Engineer: What part of the target does the binder cover?

Analyst: A largely helical surface of the DNA 5'-3' helicase from Salmonella enterica, possibly one domain of it. Leucines 114, 117, 118, 120 and 124 form a greasy strip, with Phe165 and Leu169 nearby and charged Glu113, Glu143, Asp155, Asp166 and Arg175 around them. The binder is a 65-residue minibinder of three helices, and its first helix makes most of the contacts.

Engineer: Here are the starting sequences.
Target: MSKRKRPQPPHSVEAEQSVLGGLMLDNDRWDEVTTQISAQDFFISAHRTIYSHMQSLVEQGNPIDLITLSESLEQLERLEQVGGFAYLAELSKNTPSAANIIPYAQYIASYGELRQLLLLGNELSDMAGQPRNNVADVLNFAEQKLFAIAQSHQDGGLTDINACFDSVLAGIAQRYEAERGSLSGTPSGL
Starting binder, the first template: QSSSSSSRRRRLTLIVALFMLIEAEDADLPDPYFNEIIDLIKALLKKYGLDEFAEEADIVRAARQ

Co-folded model of the target and the binder:
């Protein structure tokens, strides 16, 4: 039986575009943004490349703007892979201000953390299906990955995960009971 | 604003366990494989002192039977 089609991992293109455009409008926000995220927190590959080059420009003492960024990318033969000058211009034009840049950066950080946790969950489930895997080795792998994820992100984002865990378990259990002749309409907590 | 390192790792562990459970349920896995995933979830939760949630994972297994 073929596997179900999966939705894309959690991300927000709008938040990513807003942070990148906001940095082009107001370079002084760089220090605040870089405390919240790193390049790997961007879901879109082009956005990771753009952010990494912004970091290089700042380290060189150069401004982040449409001209300096496009020239930097062109010199490294990467301008077309990020969508060309037209896409960089679109990021700058479609971002009217940098006022909300930190909340958007926090969304990017939270989604990046969730994607790493999803990947870890999938890896652990795959390892559980491999008959030769030692449970102790799987748990050591999980511990190492959890430590790395915790080190790279700020505490925050998801608030009442304990209640969410209980609600999901209850909903799954009630669905099986409804299959046996009882109706269940209770959604998981939101 | 800061929380203990132990509290943060416990929260991340619960999130991973939740994702594993949801994916196992959605994938309509054969019972032996599903049971191996539940056992791994329980072991992971117990490693981080989350024994009450490890016990609750058994509710899903019992309901599926």
């Amino acid at each position: 039986m073929s596997k179900r089609k999966r939705p894309q991992p959690p991300h927000s293109v709008e938040a990513e575009q807003s942070v990148l455009g906001g940095l082009m409008l107001d370079n002084d926000r760089w220090d605040e943004v870089t405390t919240q995220i790193s390049a790997q927190d961007f879901f879109i590959s082009a956005h990771r490349t753009i952010y990494s080059h912004m970091q290089s420009l700042v380290e060189q003492g150069n401004p982040i703007d449409l001209i300096t960024l496009s020239e930097s990318l062109e010199q490294l033969e990467r301008l077309e892979q990020v969508g060309g000058f037209a896409y960089l211009a679109e990021l700058s034009k479609n971002t009217p201000s940098a006022a909300n840049i930190i909340p958007y950066a926090q969304y990017i950080a939270s989604y990046g953390e969730l994607r790493q946790l999803l990947l870890l969950g999938n890896e652990l489930s795959d390892m559980a299906g491999q008959p030769r895997n030692n449970v102790a080795d799987v748990l050591n792998f999980a511990e190492q990955k959890l430590f790395a994820i915790a080190q790279s992100h700020q505490d925050g984002g998801l608030t009442d995960i304990n209640a969410c865990f209980d609600s999901v378990l209850a909903g799954i259990a009630q669905r099986y009971e409804a299959e046996r002749g009882s109706l269940s309409g209770t959604p998981s907590g939101l | 604003q800061s929380s203990s390192s132990s509290s943060r790792r416990r929260r991340l562990t619960l999130i991973v366990a939740l994702f594993m459970l949801i994916e196992a349920e959605d994938a309509d896995l054969p019972d032996p494989y599903f049971n191996e995933i539940i056992d791994l979830i329980k072991a992971l939760l117990k490693k981080y002192g989350l024994d009450e949630f490890a016990e609750e994972a058994d509710i899903v297994r019992a309901a599926r039977q």

Analyst: Every structure and binding outcome we discuss comes from a structure prediction model, not from an experiment. A mutant replaces the template only if it is predicted to bind better; otherwise the next one starts from the same template.

Engineer: Is binding impaired by E23D+E56L+I59R?

Analyst: Yes, severely, by the prediction: the model finds no reliable docking. In the template, Glu23 lightly meets target Asn122, Glu56 lies against Leu169 but near like-charged Asp166, and Ile59 has no steady contact. Removing the charge at 56 might have been expected to help, so these contacts don't explain the loss.

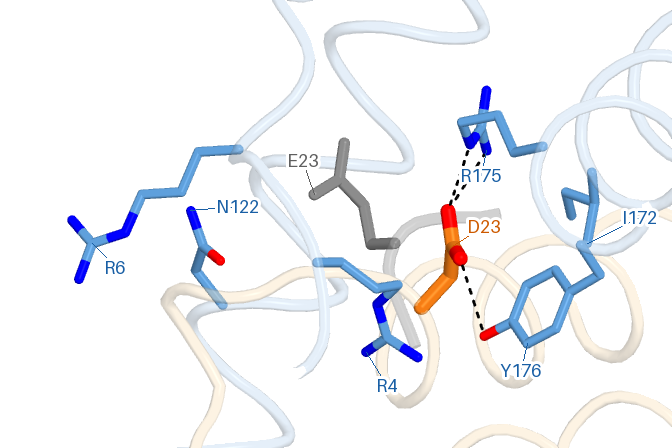
E23D, with the old side chain gray, the new one orange and target residues including Arg6, Asn122 and Arg175 blue. Dashes in these pictures mark polar contacts in a single prediction; some don't hold up in repeat predictions, and the text doesn't count them.

Engineer: Tell me whether L18N+M20F+Y33G affects how the binder binds the target.

Analyst: It seems to: predicted binding weakens greatly, with no dependable docking. On helix 1, Leu18 sits against Phe165 and Val168, and Met20 against Gly121 and Leu124. On helix 2, Tyr33 hydrogen-bonds to the backbone of Ser125 and covers Gly129. Polar Asn18 and bare Gly33 probably give up much of this, but the swaps aren't separated.

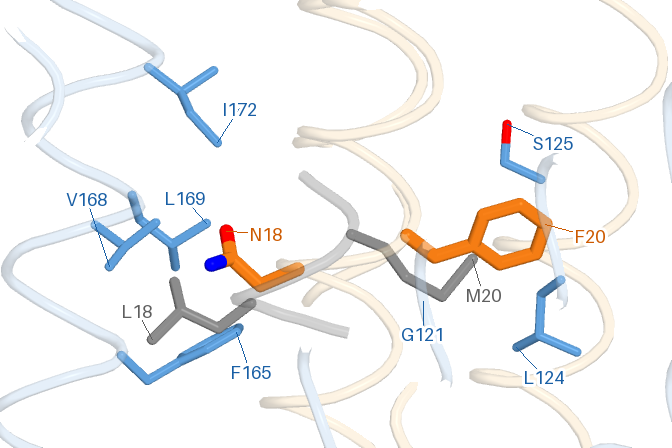
L18N and M20F, with target residues including Gly121, Leu124, Phe165 and Val168.

Engineer: Hypothetically, would L12E+E36D make this binder worse at binding the target or better?

Analyst: Much worse, the model predicts. Leu12, on helix 1, touches Glu113, Leu117 and Ala150; Glu12 holds nothing steadily. The pose shifts, and Arg8 and Arg11 lose their salt bridges with Asp155. Asp36 keeps the slight contact with Ala128 that Glu36 had, so a likely reason is the new acid near the target's Glu113.

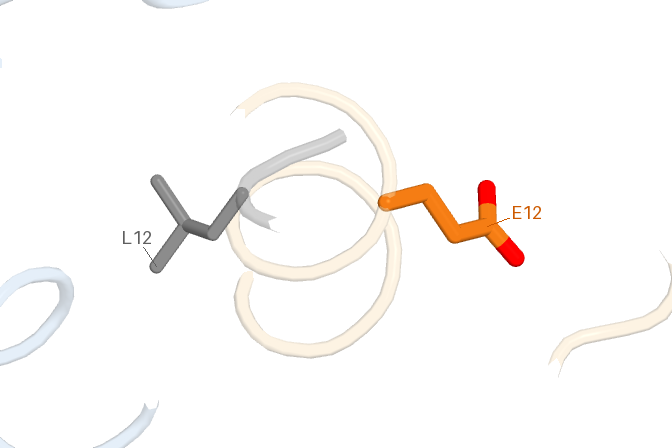
L12E, with the old binder laid onto the new pose and no target residue close enough to be drawn.

Engineer: Does the E25D+F53K+D58E variant bind less or more avidly than the template?

Analyst: Far less avidly, by prediction, and its docking is unreliable. Glu25, near the end of helix 1, pairs with Arg175 and lies along Ile172 and Tyr176. Phe53, on helix 3, rests on Asn162 and Phe165. Asp58 has no steady contact. Asp25 keeps the charge but is shorter, while Lys53 puts a charge in place of an aromatic ring; either could hurt.

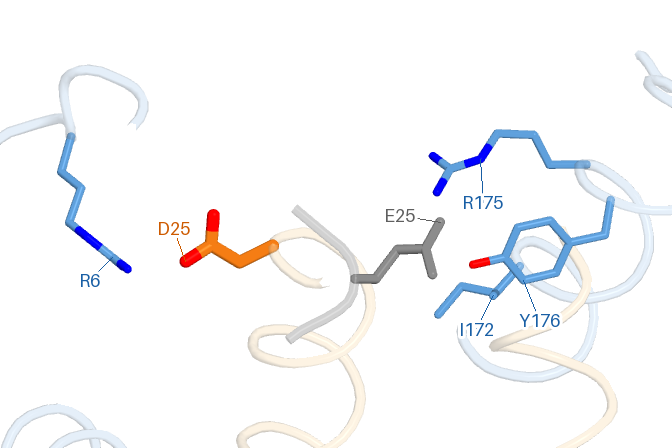
E25D, laid onto the earlier design's pose, with target residues Arg6, Ile172, Arg175 and Tyr176.

Engineer: Describe the binding consequence of L14V+V16W.

Analyst: Decline, and a large one in the model, which can't place the mutant reliably. Both residues are on helix 1: Leu14 meets Ile161 and Phe165, and Val16 meets Leu117 and Leu120. Both swaps stay hydrophobic, so size is the likelier problem: Val14 is smaller, Trp16 much bulkier.

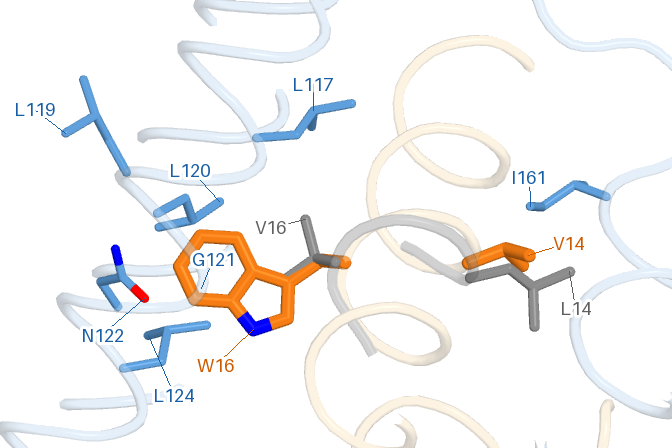
V16W and L14V, laid onto the earlier design's pose, with target residues including Leu117, Leu120, Leu124 and Ile161.

Engineer: Is binding impaired by E25D+Y33E+F53K?

Analyst: Yes, badly, according to the prediction, again without a trustworthy pose. E25D and F53K return, this time without D58E, so that swap isn't needed for a failure. Glu33 replaces the tyrosine that bonds to Ser125's backbone and covers Gly129. Which swap does the most damage remains open.

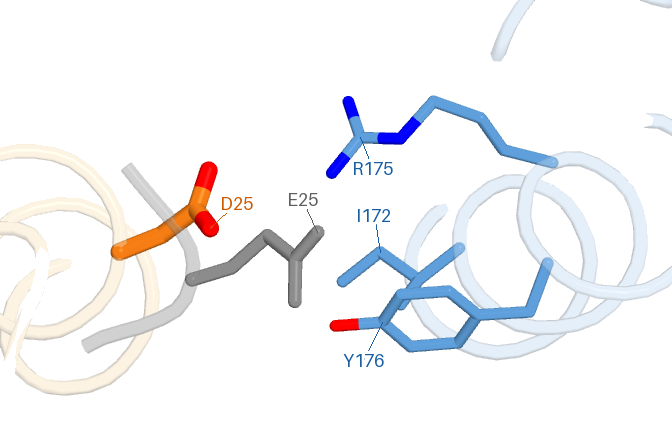
E25D, laid onto the earlier design's pose, with target residues Ile172, Arg175 and Tyr176.

Engineer: Tell me whether R8K+E25R+A63V affects how the binder binds the target.

Analyst: It seems to: binding is predicted to weaken greatly. Arg8 pairs with Glu113 and Asp155, Glu25 with Arg175, and Ala63, on helix 3, touches Ala173 and Tyr176. The pose shifts, and all three new residues lose steady contact. Arg25 would face the target's Arg175, so like-charge repulsion is a plausible cause.

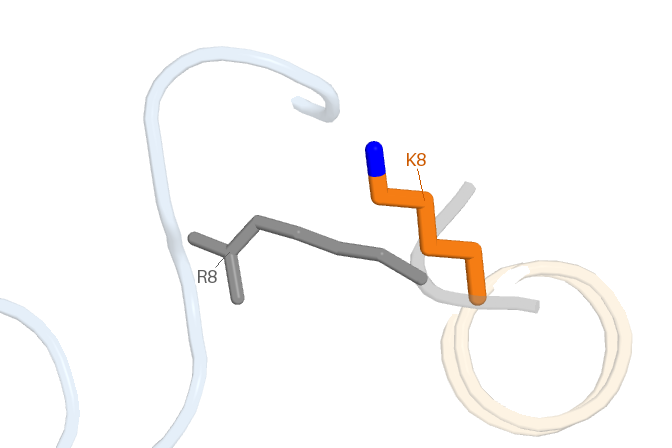
R8K, with the old binder laid onto the new pose and no target residue close enough to be drawn.

Engineer: Hypothetically, would L14Q+F19H make this binder worse at binding the target or better?

Analyst: Better, the model predicts, so this mutant becomes the template. Gln14 loses Leu14's contacts with Ile161 and Phe165. Phe19 sits among Leu114, Leu117 and Leu118; His19 hydrogen-bonds to Asn122 and to Leu118's backbone. The pose shifts, and Arg11 trades Asp155 for Asp166. Histidine's polarity plausibly helps, though the two swaps came together.

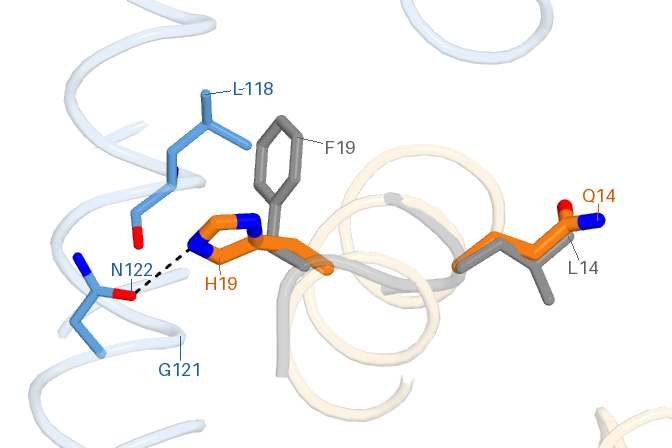
F19H and L14Q, with the old binder laid onto the new pose and target residues Leu118, Gly121 and Asn122.

Engineer: On this new template, does Y33I+L44Y bind less or more avidly?

Analyst: Far less avidly, in the prediction, with no reliable docking. Tyr33 bonds to Ser125's backbone and covers Ala128 and Gly129; isoleucine can't make that side-chain hydrogen bond. Leu44, on helix 2, rests on Leu139, where tyrosine is bulkier. Either change may matter.

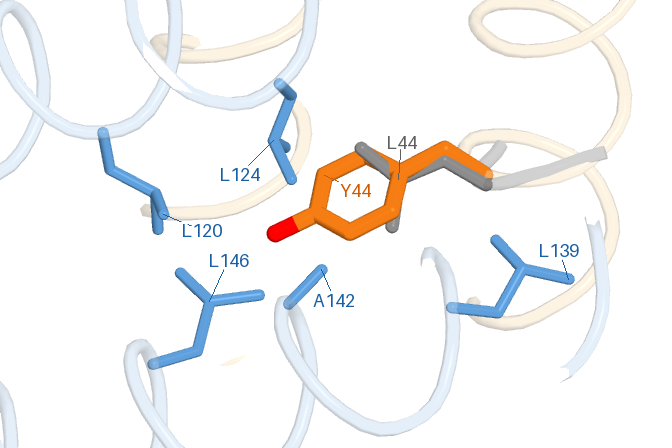
L44Y, laid onto the earlier design's pose, with target residues Leu120, Leu124, Leu139, Ala142 and Leu146.

Engineer: Describe the binding consequence of L12Y+E36R+L40F.

Analyst: Improvement, as modelled, and the mutant becomes the template. Tyr12 hydrogen-bonds to Glu113 and lies against Leu117, Leu146, Ile149 and Ala150. Arg36 bonds to Gly129's backbone and covers Pro131, where Glu36 only grazed Ala128. Phe40 adds Leu139 to Leu124, Ala128 and Val138. Tyr33 loses its bond to Ser125, yet the added contacts seem to outweigh that. The credit can't be divided.

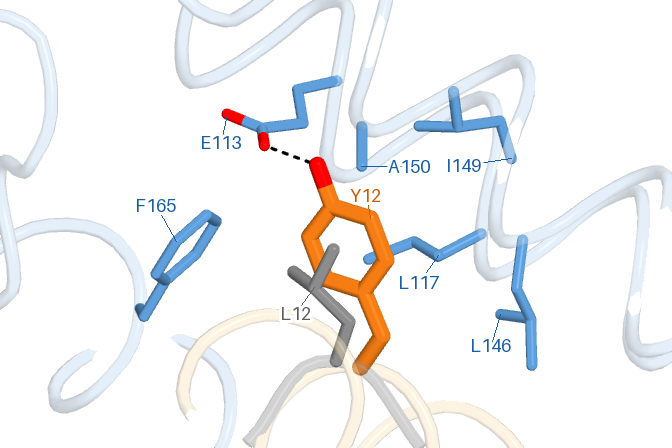
L12Y, with target residues including Glu113, Leu117, Leu146, Ile149 and Ala150.

Engineer: Is binding impaired by R9N+M20S+E56K?

Analyst: Yes, heavily, by the prediction. Asn9 loses Arg9's contact with Phe147. Ser20 bonds to Gly121's backbone but gives up Met20's contacts with Leu124 and Ser125. Position 56 touches nothing steadily before or after. The pose shifts, and Arg11 and Ile15 leave Phe165. Small, polar serine is probably a poor fit beside Leu124.

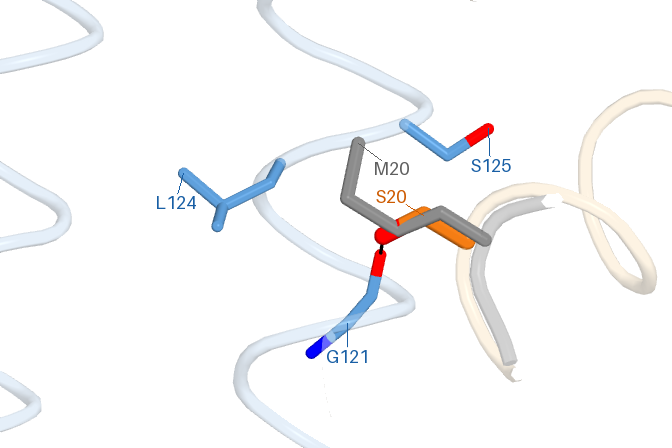
M20S, with target residues Gly121, Leu124 and Ser125.

Engineer: Tell me whether I22T+E25A+K47M affects how the binder binds the target.

Analyst: It seems to: the model has binding weaken greatly and finds no dependable pose. On helix 1, Ile22 covers Ile172, Arg175 and Tyr176, and Glu25 hydrogen-bonds to Tyr176. On helix 2, Lys47 pairs with Glu143. Ala25 and Met47 can't supply those polar links, which probably contributes.

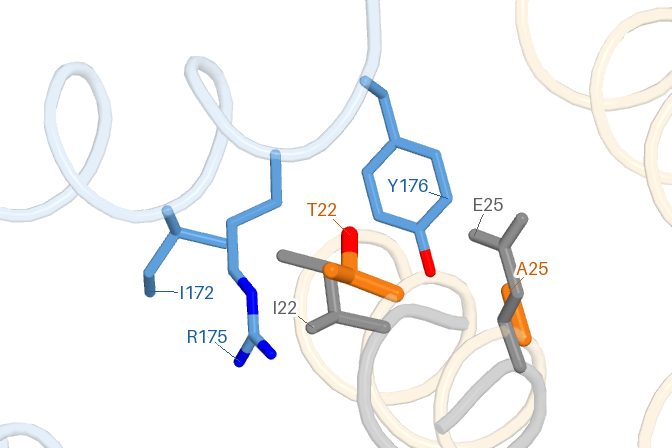
I22T and E25A, laid onto the earlier design's pose, with target residues Ile172, Arg175 and Tyr176.

Engineer: Hypothetically, would I15M+E23D+L44I make this binder worse at binding the target or better?

Analyst: Much worse, the prediction says. Ile15 sits among Leu114, Leu117, Phe165 and Leu169; after a shift in pose, Met15 meets only Pro7. Asp23 loses Glu23's salt bridge with Arg6, and Ile44 swaps Leu139 for a faint touch on Leu117. All three are mild changes on paper, so the contacts show what is lost but not which swap starts it.

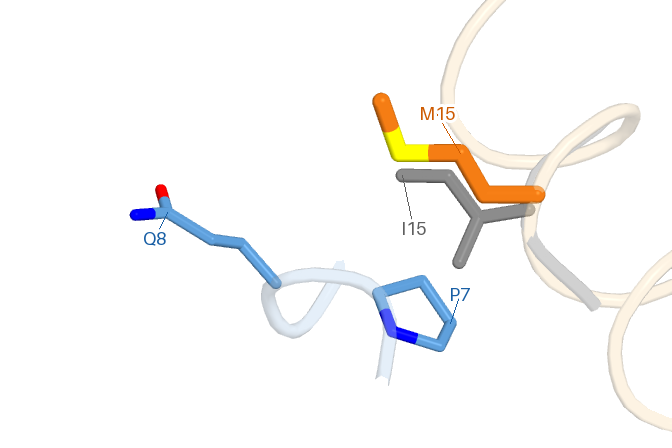
I15M, with the old binder laid onto the new pose and target residues Pro7 and Gln8.

Engineer: Does the M20S+R36S variant bind less or more avidly than the template?

Analyst: Far less avidly, as predicted. Ser20 again bonds to Gly121's backbone and loses Leu124 and Ser125. Ser36 bonds to Ala128's backbone but loses Gly129 and Pro131. Asp26 gains a salt bridge with Arg4, which doesn't rescue the mutant. Serine is probably too small to replace either side chain.

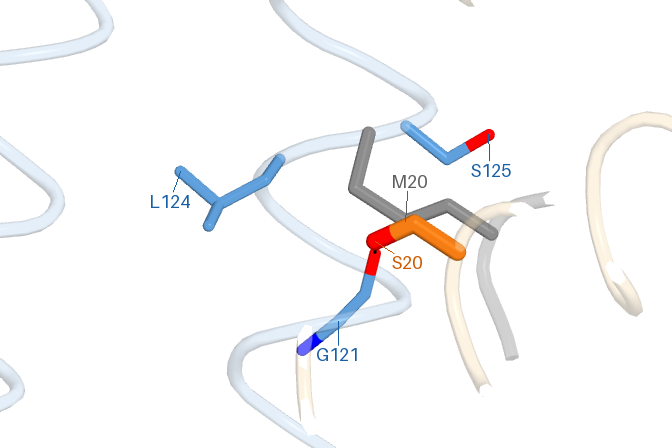
M20S, with target residues Gly121, Leu124 and Ser125.

Engineer: Describe the binding consequence of I15V+V16Y+Y33Q.

Analyst: Decline, a plain one in the model. Val15 keeps Leu114, Leu117 and Phe165 but loses Leu169. Tyr16 gains Leu120, Gly121, Leu124 and Leu146, while His19 loses Gly121 and Tyr48 loses Leu146. Gln33 only grazes Gly129. Larger Tyr16 may crowd its neighbors, so its extra contacts bring no net gain.

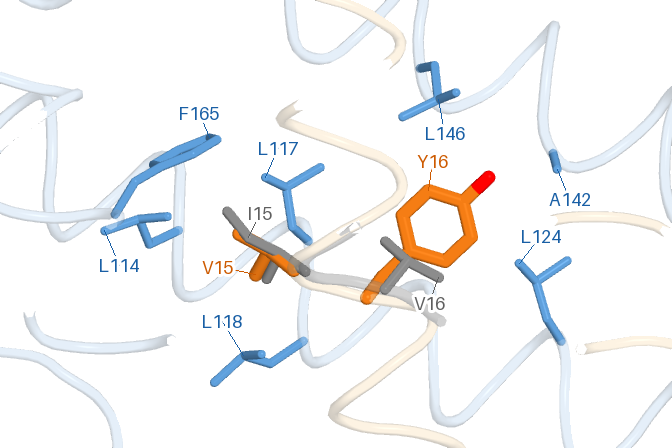
I15V and V16Y, with target residues including Leu114, Leu117, Leu124, Leu146 and Phe165.

Engineer: Is binding impaired by S5M+R8K?

Analyst: No, it's about the same by prediction, and the template stays. Met5 gains contact with Ala150, where Ser5 had none. Lys8 keeps Arg8's salt bridge with Glu113, its bond to His153's backbone and its contact with Ala150. Lysine carries the same positive charge, which probably explains the tolerance.

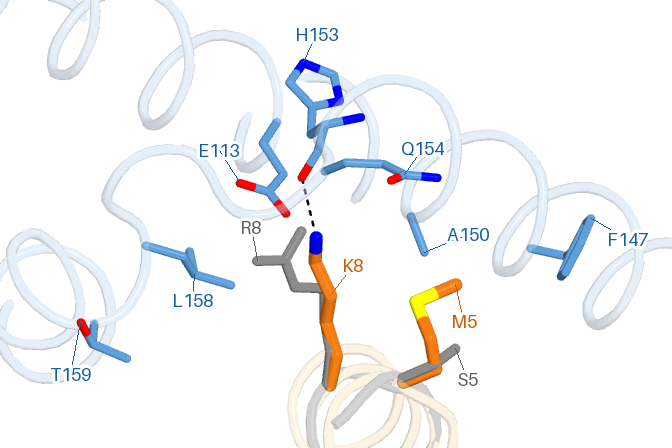
R8K and S5M, with target residues including Glu113, Phe147, Ala150 and His153.

Engineer: Tell me whether V16E+E25K+F53L affects how the binder binds the target.

Analyst: It seems to: predicted binding weakens greatly, with no reliable docking. Val16 rests on Leu117, a poor neighbor for a charged glutamate. Glu25 hydrogen-bonds to Tyr176 near Arg175, which would probably repel Lys25. Phe53 has no steady contact in this template, so the contacts give no reason to blame F53L.

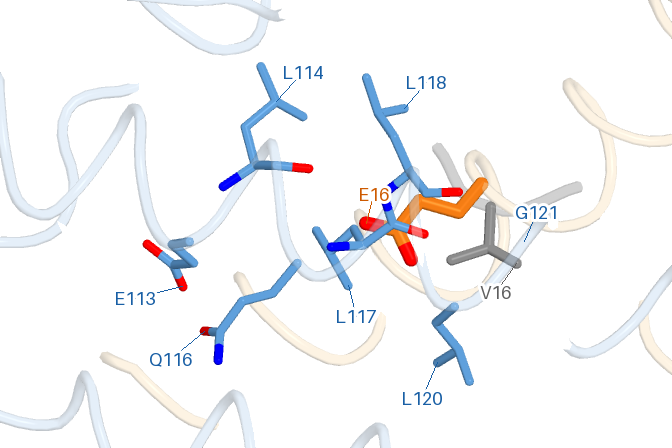
V16E, laid onto the earlier design's pose, with target residues including Glu113, Leu114, Leu117 and Leu120.

Engineer: Hypothetically, would H19R+K47L make this binder worse at binding the target or better?

Analyst: Much worse, in the model's view, and the docking is lost. His19 bonds to Asn122 and Leu118's backbone and touches Gly121; arginine is longer and charged. Leu47 can't keep Lys47's salt bridge with Glu143. Both losses could count.

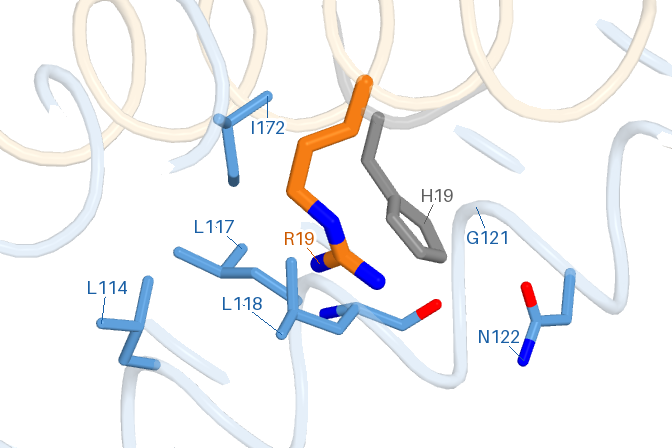
H19R, laid onto the earlier design's pose, with target residues including Leu117, Leu118, Gly121 and Asn122.

Engineer: So which design ends up best?

Analyst: The template from L12Y+E36R+L40F, which also carries L14Q+F19H. It is predicted to bind better than the start, in a confidently modelled pose.
Final binder: QSSSSSSRRRRYTQIVALHMLIEAEDADLPDPYFNRIIDFIKALLKKYGLDEFAEEADIVRAARQ

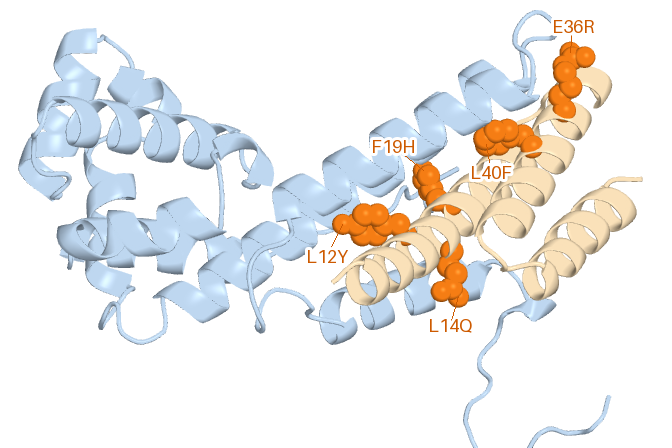
The whole final complex, target pale blue and binder pale orange, with the side chains that differ from the start as orange spheres.

Engineer: What does this target want from a binder?

Analyst: The predictions favor a first helix that is greasy where it meets the leucines and polar at chosen points. Position 15 does best as isoleucine and 16 as small valine; larger or charged residues at 16 came with losses. Met20 suits Leu124, and serine there fell short twice. Position 12 favors tyrosine, which reaches Glu113 and the nearby greasy residues, and disfavors an acid. Position 19 favors histidine over phenylalanine or arginine, as far as paired swaps can show.

Charges should oppose the target's. Keep a positive residue at 8 for Glu113, lysine at 47 for Glu143, and glutamate at 25 near Arg175 and Tyr176; every replacement tried at 25 came with a large loss.

On helix 2, arginine at 36 and phenylalanine at 40 arrived with a gain, and leucine at 44 suits Leu139. Tyr33 is best left alone: glycine, glutamate, isoleucine and glutamine all came with losses. Most swaps were tested in company, so these are leanings, not proofs.